# Reading an antibody interface with Neuritin-A

Target, Neuritin-A from Xenopus laevis: TGKCDAVFKGLSDCMLTLGDKVANYPQDLEEKKNLDTICSYWDDFHVCTVTALADCQEGAADIWEKLKRQSKNLNIQGSLFELCPGS

Starting antibody Fv: VH: QITLKESGPTLVKPTQTLTLTCTFSGFSLSTSGVAISWIRQPPGKALEWLALIHSNDIKANNPSLKSRLTVTKDTSKNQVVLTMTNMDPVDTATYYCARNLHRPAFAYWGQGTLVTVSS VL: DIQMTQSPSSLSTSVGDRVTITCRASQGISYFVAWYQQKPGKAPKLLIYEASTLESGVASRFSGSGSGTDFTFTISSLQPEDVATYFCQQNLVAPFTFGQGTKLEIK

Backbone model:
């Protein structure tokens, strides 16, 4: 249980990084390039979470589902990520 | 076209340090969403993931080998380097570098390089 | 570490037959499973990711299903070029772990 408590910082850093990238996103790119860029940020988030959860393998599936719900509560991020392959 | 190729020594003596280089083309590690992993396969055995390095400098090592592994990147040369210390005959394996798709499902692999550890 | 256990370890069957390989995770991994084909002396080739999504350029006779702990890989009609070893892999969390493989042969 202590291992799973310690992963919150790592996951928070993943969420902050995603938020920063989306906030600094160059919004005047072509429509397809915009989607590709946003989806690459989503891919970065995925890799970030798989490494951050390494110390809490037992609860990782449940934690991922909670993060997924939290990411959908972010208006801009959640809506755009639904268009990404494998979302 | 995405390609990856492993290079380095094919024979290493026990206790020596192995250094392998993955040279890739068709993408850059400065591009968001990219990670490179090192994966090995002992002859006749299952694949074992060793480490990854991400375009935004996130790194992860397999905890069973954590103190022995170092992964670095050289974005300007399109290279990732694996260093593995204190080699032992049980480390004899084919070593691959691979690029992930989304989560680390490895869609692009190098051809692999067999490293034999013997006296 | 999350263990991935495959069944069977080897399989011999005829061209045209339906092939089923299973993989069980030691704990729930949602749908985060990938399947690979590996021929002797070659690197693995990704066939399926996220349990059921076919990788680009992969023949439609390959399919996957499952969630949680139990996953199935199917070849609907075995072809001669499908002789290979097949592996499952979990990618919910590092370290990413692979099944021990299923060696598929043709009678």
């Amino acid at each position: 249980t202590g291992k799973c408590d310690a992963v919150f910082k790592g996951l928070s850093d993943c969420m902050l990084t995603l938020g920063d990238k989306v906030a600094n996103y160059p919004q005047d790119l072509e429509e397809k390039k915009n989607l590709d860029t946003i989806c690459s940020y989503w891919d970065d988030f995925h890799v970030c979470t798989v490494t951050a959860l390494a110390d809490c393998q037992e609860g990782a599936a449940d934690i991922w589902e909670k993060l997924k719900r939290q990411s959908k509560n972010l208006n801009i991020q959640g809506s755009l990520f639904e268009l990404c392959p494998g979302s | 076209q995405i390609t990856l190729k492993e290079s380095g020594p094919t024979l290493v003596k026990p206790t020596q340090t192995l250094t392998l280089t993955c040279t890739f083309s068709g993408f850059s590690l400065s591009t968001s969403g990219v990670a490179i992993s090192w994966i090995r396969q002992p002859p006749g055995k299952a694949l074992e993931w060793l480490a990854l390095i991400h375009s935004n400098d996130i790194k992860a090592n397999n905890p069973s080998l954590k103190s022995r592994l170092t992964v670095t990147k050289d974005t300007s040369k399109n290279q990732v380097v694996l260093t593995m210390t204190n080699m032992d005959p049980v480390d004899t394996a084919t070593y691959y570098c691979a690029r992930n798709l989304h989560r680390p499902a490895f869609a692009y692999w190098g051809q692999g390089t067999l490293v034999t550890v013997s006296s | 570490d999350i263990q991935m256990t495959q069944s069977p370890s080897s399989l011999s069957t005829s061209v045209g037959d339906r092939v089923t390989i299973t993989c069980r995770a030691s704990q729930g991994i949602s749908y985060f499973v990938a399947w690979y084909q590996q021929k002797p002396g070659k690197a693995p080739k990704l066939l399926i990711y996220e349990a059921s999504t076919l990788e680009s350029g992969v023949a439609s006779r390959f399919s996957g299903s499952g969630s949680g702990t139990d996953f199935t890989f199917t070849i609907s009609s075995l072809q001669p070029e499908d002789v290979a070893t097949y592996f499952c892999q979990q990618n919910l969390v590092a370290p990413f772990t692979f099944g021990q493989g299923t060696k598929l042969e043709i009678k």

The site is a mostly helical surface. It includes the acidic Asp43 and Asp44, a largely nonpolar stretch from Val47 to Trp64, and a neighboring loop from Pro85 to Ser87.

The structures and changes in binding described here are all predictions, not measurements. Numbering is sequential along each chain. Antibody residues are marked heavy-chain or light-chain, and all others belong to the target. Each round edits the best design so far, called the baseline, and is judged against it.

## Round 1: light-chain S30V

Light-chain Ser30, in CDR-L1, only grazes Glu65. What happens when valine replaces it?

Prediction: The design ranks better and becomes the baseline. Valine rests against Ala61 and Trp64, while heavy-chain His102 gains contact with His46 and Gly86. The larger side chain probably covers nonpolar surface that serine leaves open.

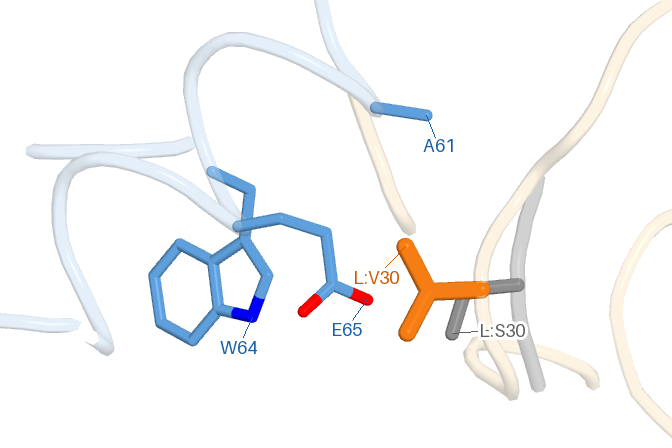
Light-chain S30V, with the old side chain in gray, the new one in orange, and target Ala61, Trp64 and Glu65 in blue. Throughout, dashed lines are the polar contacts of just the one model drawn; the discussion ignores those that don't recur across predictions.

## Round 2: heavy-chain I58W

Heavy-chain Ile58, in CDR-H2, lies against Cys48 and Thr51. How does tryptophan compare?

Prediction: The ranking is about the same, and isoleucine stays. Tryptophan keeps Thr51 but trades Cys48 for Val47. With contacts also gained and lost elsewhere, the extra bulk seems to rearrange the interface without net benefit.

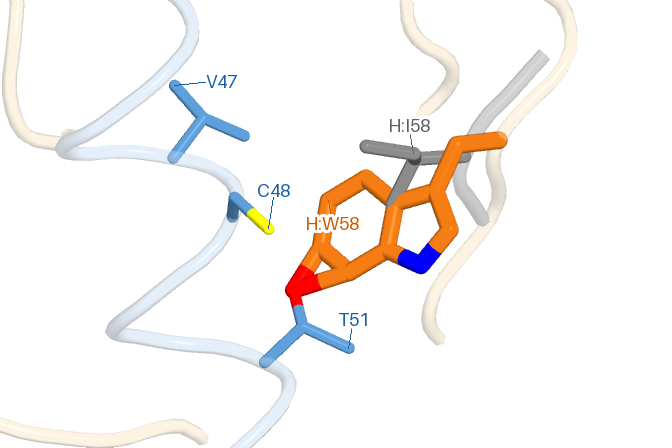
Heavy-chain I58W with target Val47, Cys48 and Thr51.

## Round 3: heavy-chain H54N and A105S

Heavy-chain His54, in CDR-H2, touches Asp44 and Val47 and hydrogen-bonds to the former. Heavy-chain Ala105, in CDR-H3, has no lasting target contact. What follows when they become asparagine and serine?

Prediction: Predicted binding is stronger, and both edits carry forward. Asparagine retains only Val47, the new serine makes no consistent contact, and heavy-chain Ser32 loses its hydrogen bond to Asp44. These contacts do not explain the gain, and neither edit can be credited alone.

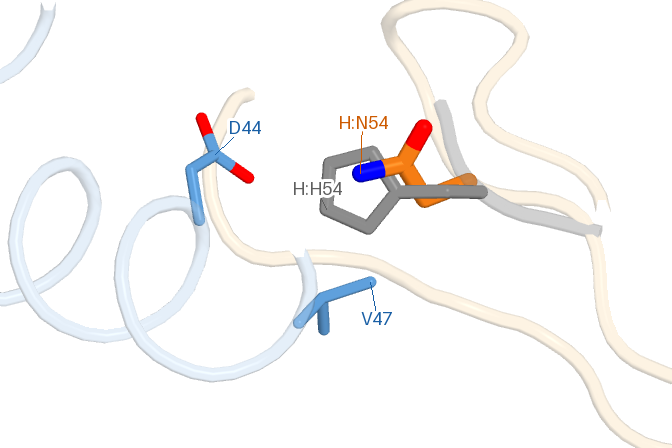
Heavy-chain H54N with target Asp44 and Val47.

## Round 4: heavy-chain G33T

The backbone of heavy-chain Gly33, in CDR-H1, hydrogen-bonds to Asp44 and to the Ser40 backbone. What does threonine do here?

Prediction: It ranks far worse, so glycine stays. Threonine presses against Ser40 and Asp44 and bonds to the Ser40 backbone, but the Asp44 bond disappears, as do heavy-chain contacts with Tyr41, Cys48 and Val50. Adding a side chain may displace a loop that sits very close to the helix.

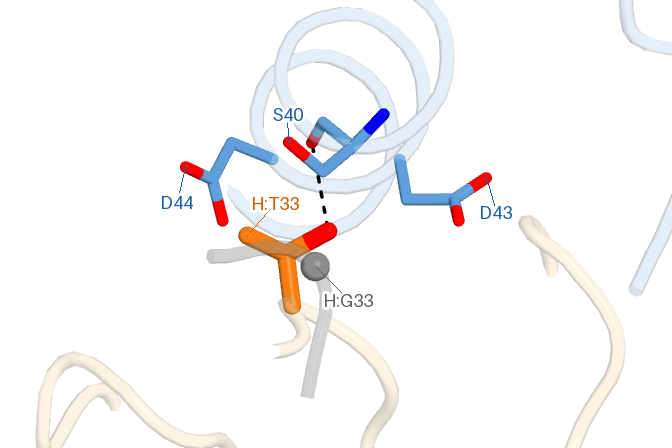
Heavy-chain G33T with target Ser40, Asp43 and Asp44.

## Round 5: light-chain E50H

Light-chain Glu50, in CDR-L2, meets Gly86 in the target's loop. Does a switch to histidine matter?

Prediction: Predicted binding is essentially unchanged, and the baseline stands. Histidine still touches Gly86 and adds a hydrogen bond to its backbone. That bond may merely replace one made with water.

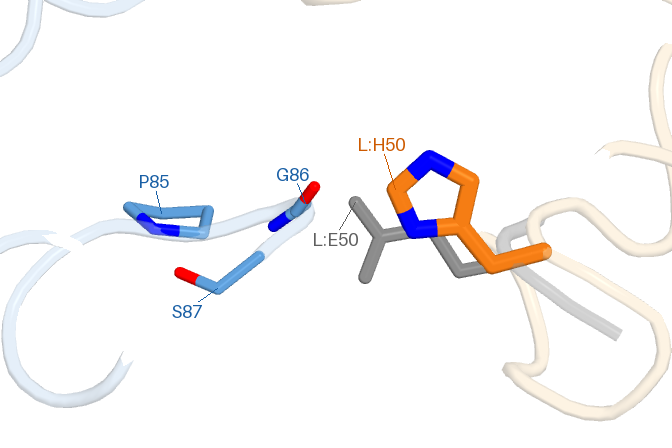
Light-chain E50H with target Pro85, Gly86 and Ser87.

## Round 6: light-chain Y31H

Light-chain Tyr31, in CDR-L1, leans on Ser87 and hydrogen-bonds to its backbone. How does histidine fare?

Prediction: It ranks slightly better and joins the baseline. The smaller ring only brushes Ser87, so its contacts do not account for the modest gain.

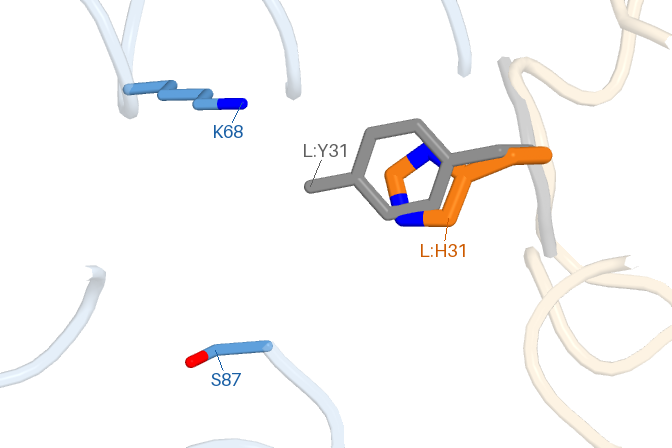
Light-chain Y31H with target Lys68 and Ser87.

## Round 7: heavy-chain N56D and H102Y

Heavy-chain Asn56, in CDR-H2, just reaches Lys21 and Asp44. Heavy-chain His102, in CDR-H3, hydrogen-bonds to Asp43 and sits against it, Pro85 and Gly86. What do aspartate and tyrosine change?

Prediction: The pair ranks about level with the baseline and is not kept. Aspartate forms a salt bridge with Lys21 but lies near the likewise negative Asp44. Tyrosine contacts Asp43, His46 and Gly86 without the hydrogen bond. Gains and costs may cancel, though the edits' separate effects are unknown.

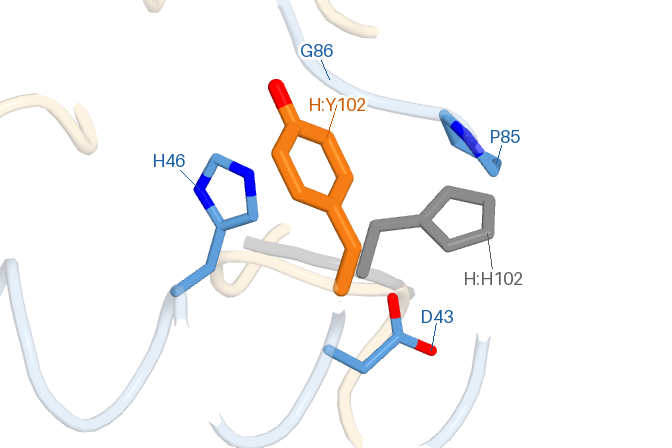
Heavy-chain H102Y with target Asp43, His46, Pro85 and Gly86.

## Round 8: light-chain V30S and H31Y

Light-chain Val30 touches Ala61, and light-chain His31 skims Ser87. What if both return to their starting residues?

Prediction: Predicted binding is weaker, and the baseline holds. Tyrosine recovers its bond to the Ser87 backbone, while light-chain Glu50 loses one there. Serine gives up Ala61 for a glancing contact with Glu65. The result agrees with rounds 1 and 6, suggesting that both reversals may contribute.

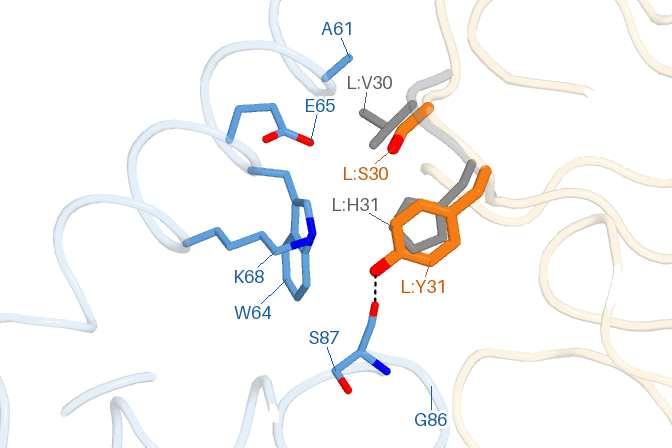
Light-chain V30S and H31Y with target Ala61, Trp64, Glu65, Lys68, Gly86 and Ser87.

## Round 9: light-chain V93N

Light-chain Val93, in CDR-L3, sits among Leu53, Ala54 and Gln57. What is the effect of asparagine, similar in size but polar?

Prediction: The design ranks far worse and is set aside. Asparagine keeps Leu53 and Gln57 and bonds to the Leu53 backbone, but loses Ala54. The bond probably cannot repay the cost of stripping water from an amide in these largely nonpolar surroundings.

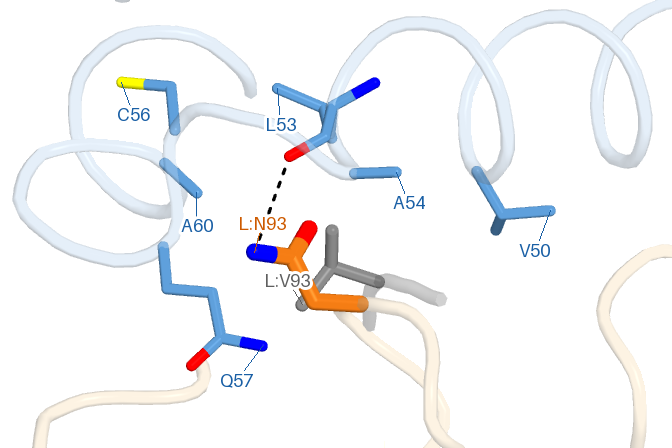
Light-chain V93N with target residues including Leu53, Ala54 and Gln57.

## Round 10: light-chain Y49H

Light-chain Tyr49 is a framework residue with no persistent target contact. Does histidine make a difference?

Prediction: It ranks worse, and tyrosine remains. Histidine has no regular contact either, although heavy-chain contacts shift around Ser40 and Asp44. Direct contacts offer no explanation; tyrosine may help support the binding loops.

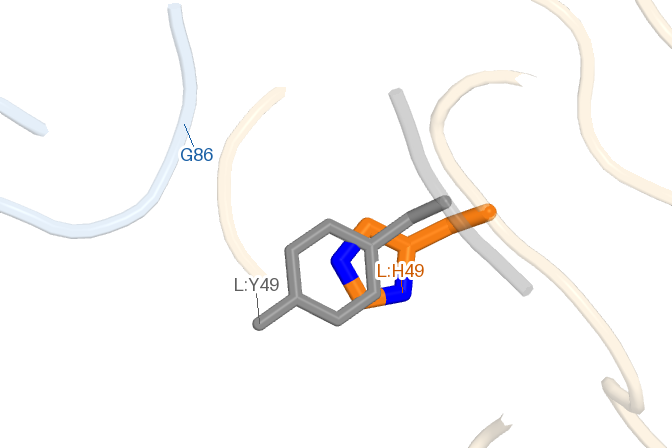
Light-chain Y49H with target Gly86.

## Round 11: light-chain V93I

Light-chain Val93 contacts Leu53, Ala54 and Gln57. How does isoleucine, also nonpolar but a carbon larger, compare?

Prediction: Predicted binding weakens, so valine stays. Isoleucine meets Leu53 and Gln57 but reaches Ala60 in place of Ala54, and heavy-chain hydrogen bonds to Ser40 and Asp44 are lost. Shape appears to matter here as well as polarity.

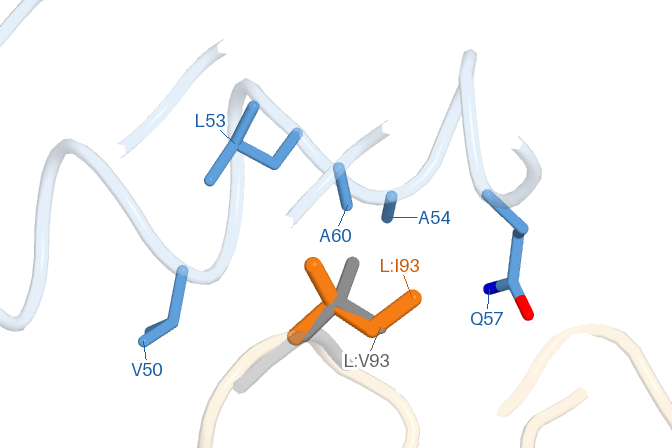
Light-chain V93I with target Val50, Leu53, Ala54, Gln57 and Ala60.

## Round 12: heavy-chain H102T and light-chain A94V

Heavy-chain His102 bonds to Asp43 and touches Pro85 and Gly86. Light-chain Ala94, in CDR-L3, uses its backbone to bond to Gln57 and the Val50 backbone. What comes of substituting threonine and valine?

Prediction: Together they rank worse, and neither is kept. Both preserve those bonds. Threonine adds His46 and a bond to the Pro85 backbone, while valine nestles against Val50, Thr51 and Ala54. However, heavy-chain Gly33 loses its Ser40 bond and heavy-chain Arg103 leaves Val50. The local gains may disturb the wider fit, but either edit could be responsible.

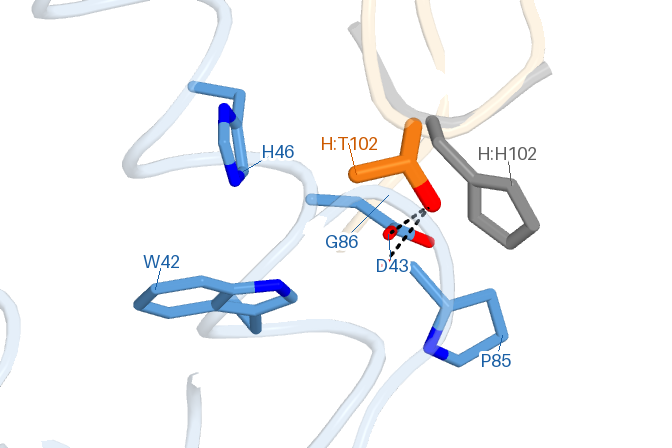
Heavy-chain H102T with target Trp42, Asp43, His46, Pro85 and Gly86.

## Round 13: light-chain V93Q

Glutamine carries its amide farther out than asparagine. What happens when it replaces light-chain Val93 against Leu53, Ala54 and Gln57?

Prediction: The variant ranks worse and is dropped. Glutamine bonds to the backbones of Leu53 and Cys56, but of valine's packing partners it retains only Leu53. Every replacement tried here loses Ala54, which suggests that valine's compact fit matters more than added hydrogen bonds.

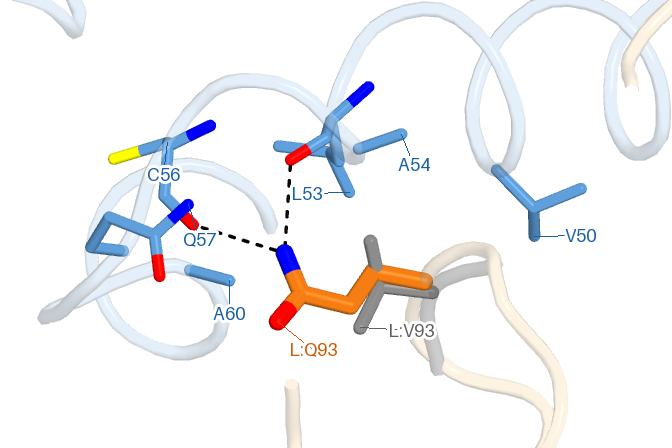
Light-chain V93Q with target residues including Leu53, Ala54, Cys56 and Gln57.

## Round 14: light-chain V30H

Light-chain Val30 rests on Ala61. How does histidine do in its place?

Prediction: The two rank about equally, and valine is retained. Histidine touches Ala61 and Glu65, bonding to Glu65 and the Ala61 backbone. Valine and histidine both reach Ala61, whereas serine does not, so that contact may be what counts.

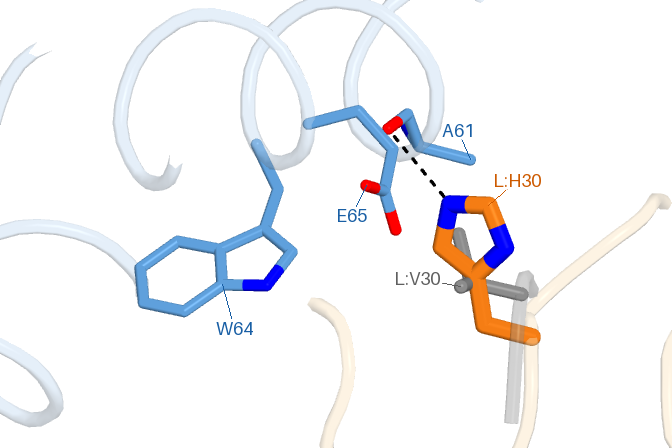
Light-chain V30H with target Ala61, Trp64 and Glu65.

## Round 15: heavy-chain R103Q

Heavy-chain Arg103, in CDR-H3, lies across His46 and Val50 and hydrogen-bonds to His46. What follows from a change to neutral glutamine?

Prediction: Predicted binding is far weaker, and arginine stays. Glutamine still touches His46 but loses both the bond and Val50. It probably lacks the reach to combine polar and nonpolar contacts as arginine does; losing the positive charge may also matter.

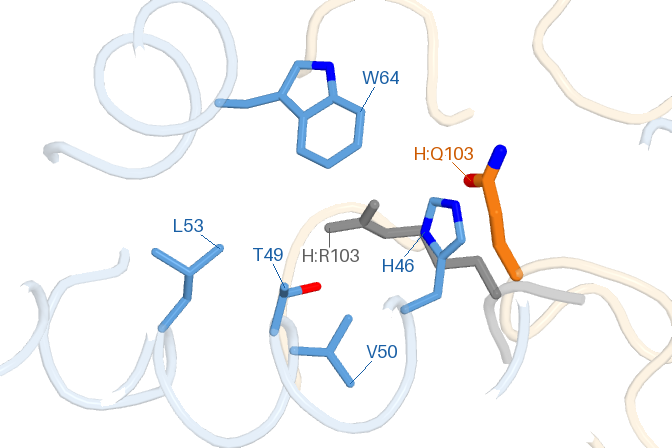
Heavy-chain R103Q with target His46, Thr49, Val50, Leu53 and Trp64.

## Round 16: light-chain Q27R and F32W

In CDR-L1, light-chain Gln27 bonds to the Gln57 backbone, and light-chain Phe32 lies against Trp64. How do arginine and tryptophan fare together?

Prediction: They rank worse, leaving the baseline in place. Arginine gives up the bond and touches Glu58 without forming a salt bridge. Tryptophan keeps Trp64 and adds Gly86, while heavy-chain bonds to Ser40 and Asp44 disappear. Lost bonds or added bulk could be the cause, and the edits cannot be separated.

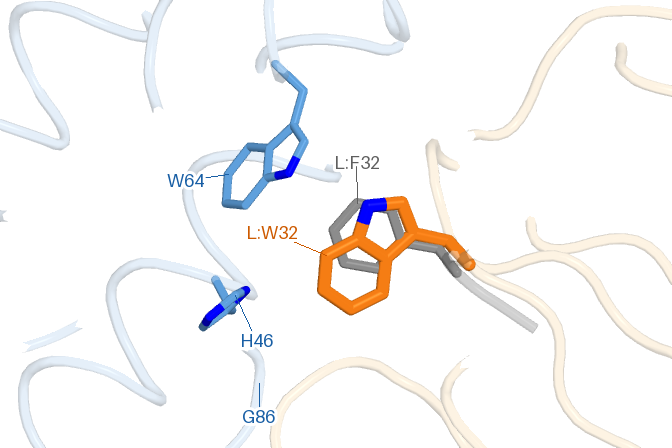
Light-chain F32W with target His46, Trp64 and Gly86.

## Round 17: light-chain N91V

Light-chain Asn91, in CDR-L3, makes only faint contact with Val50. What does valine change?

Prediction: The design ranks far worse, so asparagine remains. Valine merely grazes His46 and Val50, which does not explain so large a drop. Heavy-chain contacts around Ser40 and Tyr41 also change, so asparagine may help organize the antibody's loops.

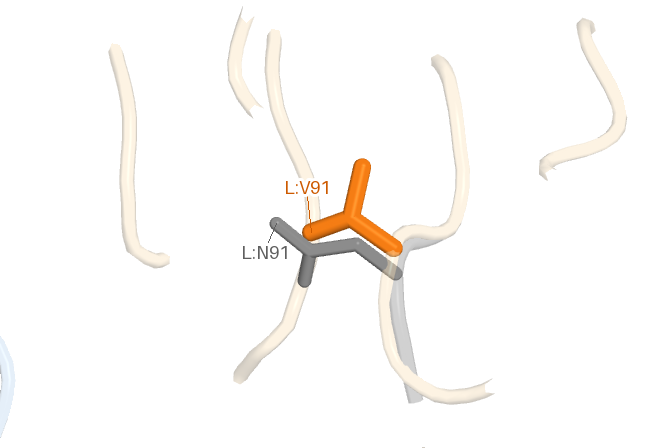
Light-chain N91V, with no target residue near enough to be drawn.

## The resulting design

The best design is the baseline set in round 6, carrying heavy-chain H54N and A105S and light-chain S30V and Y31H. It ranks far better than the start, and its interface is predicted with moderate confidence.

Final sequence: VH: QITLKESGPTLVKPTQTLTLTCTFSGFSLSTSGVAISWIRQPPGKALEWLALINSNDIKANNPSLKSRLTVTKDTSKNQVVLTMTNMDPVDTATYYCARNLHRPSFAYWGQGTLVTVSS VL: DIQMTQSPSSLSTSVGDRVTITCRASQGIVHFVAWYQQKPGKAPKLLIYEASTLESGVASRFSGSGSGTDFTFTISSLQPEDVATYFCQQNLVAPFTFGQGTKLEIK

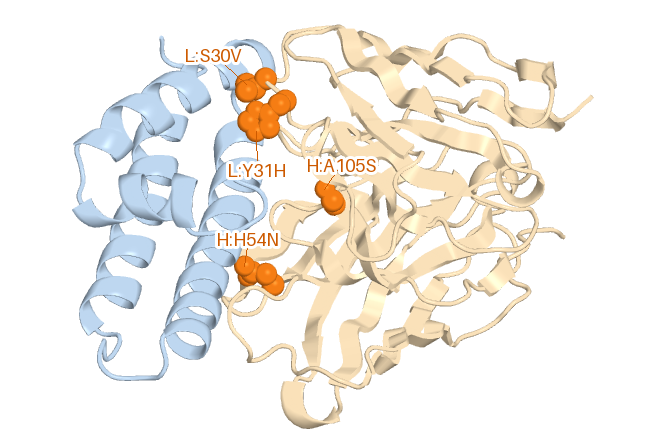
The final complex, with the target in pale blue, the antibody in pale orange and side chains that differ from the start as orange spheres.

## What Neuritin-A wants from a binder

Around Ser40 and Asp44, the predictions favor a close backbone approach, with glycine at heavy-chain 33. Across His46 and Val50, they favor the long, hydrogen-bonding side chain of heavy-chain Arg103, beside heavy-chain His102, which links Asp43 to the target's loop. Heavy-chain 58 accepts either isoleucine or tryptophan against Thr51. Heavy-chain Asn54 and Ser105 are supported only as a pair.

At Leu53, Ala54 and Gln57, the predicted preference is for compact, nonpolar light-chain Val93, next to the backbone bonds of light-chain Ala94. Light-chain 30 does best with a side chain that reaches Ala61, either valine or histidine. Histidine has a slight edge at light-chain 31 and is tolerated at light-chain 50.

The predictions argue against adding bulk at heavy-chain 33, shortening heavy-chain 103, or making light-chain 93 larger or polar. They also favor keeping light-chain Tyr49 and Asn91, despite how little these touch the target. Extra contacts alone are a poor guide, since several variants gain hydrogen bonds and still rank level or worse.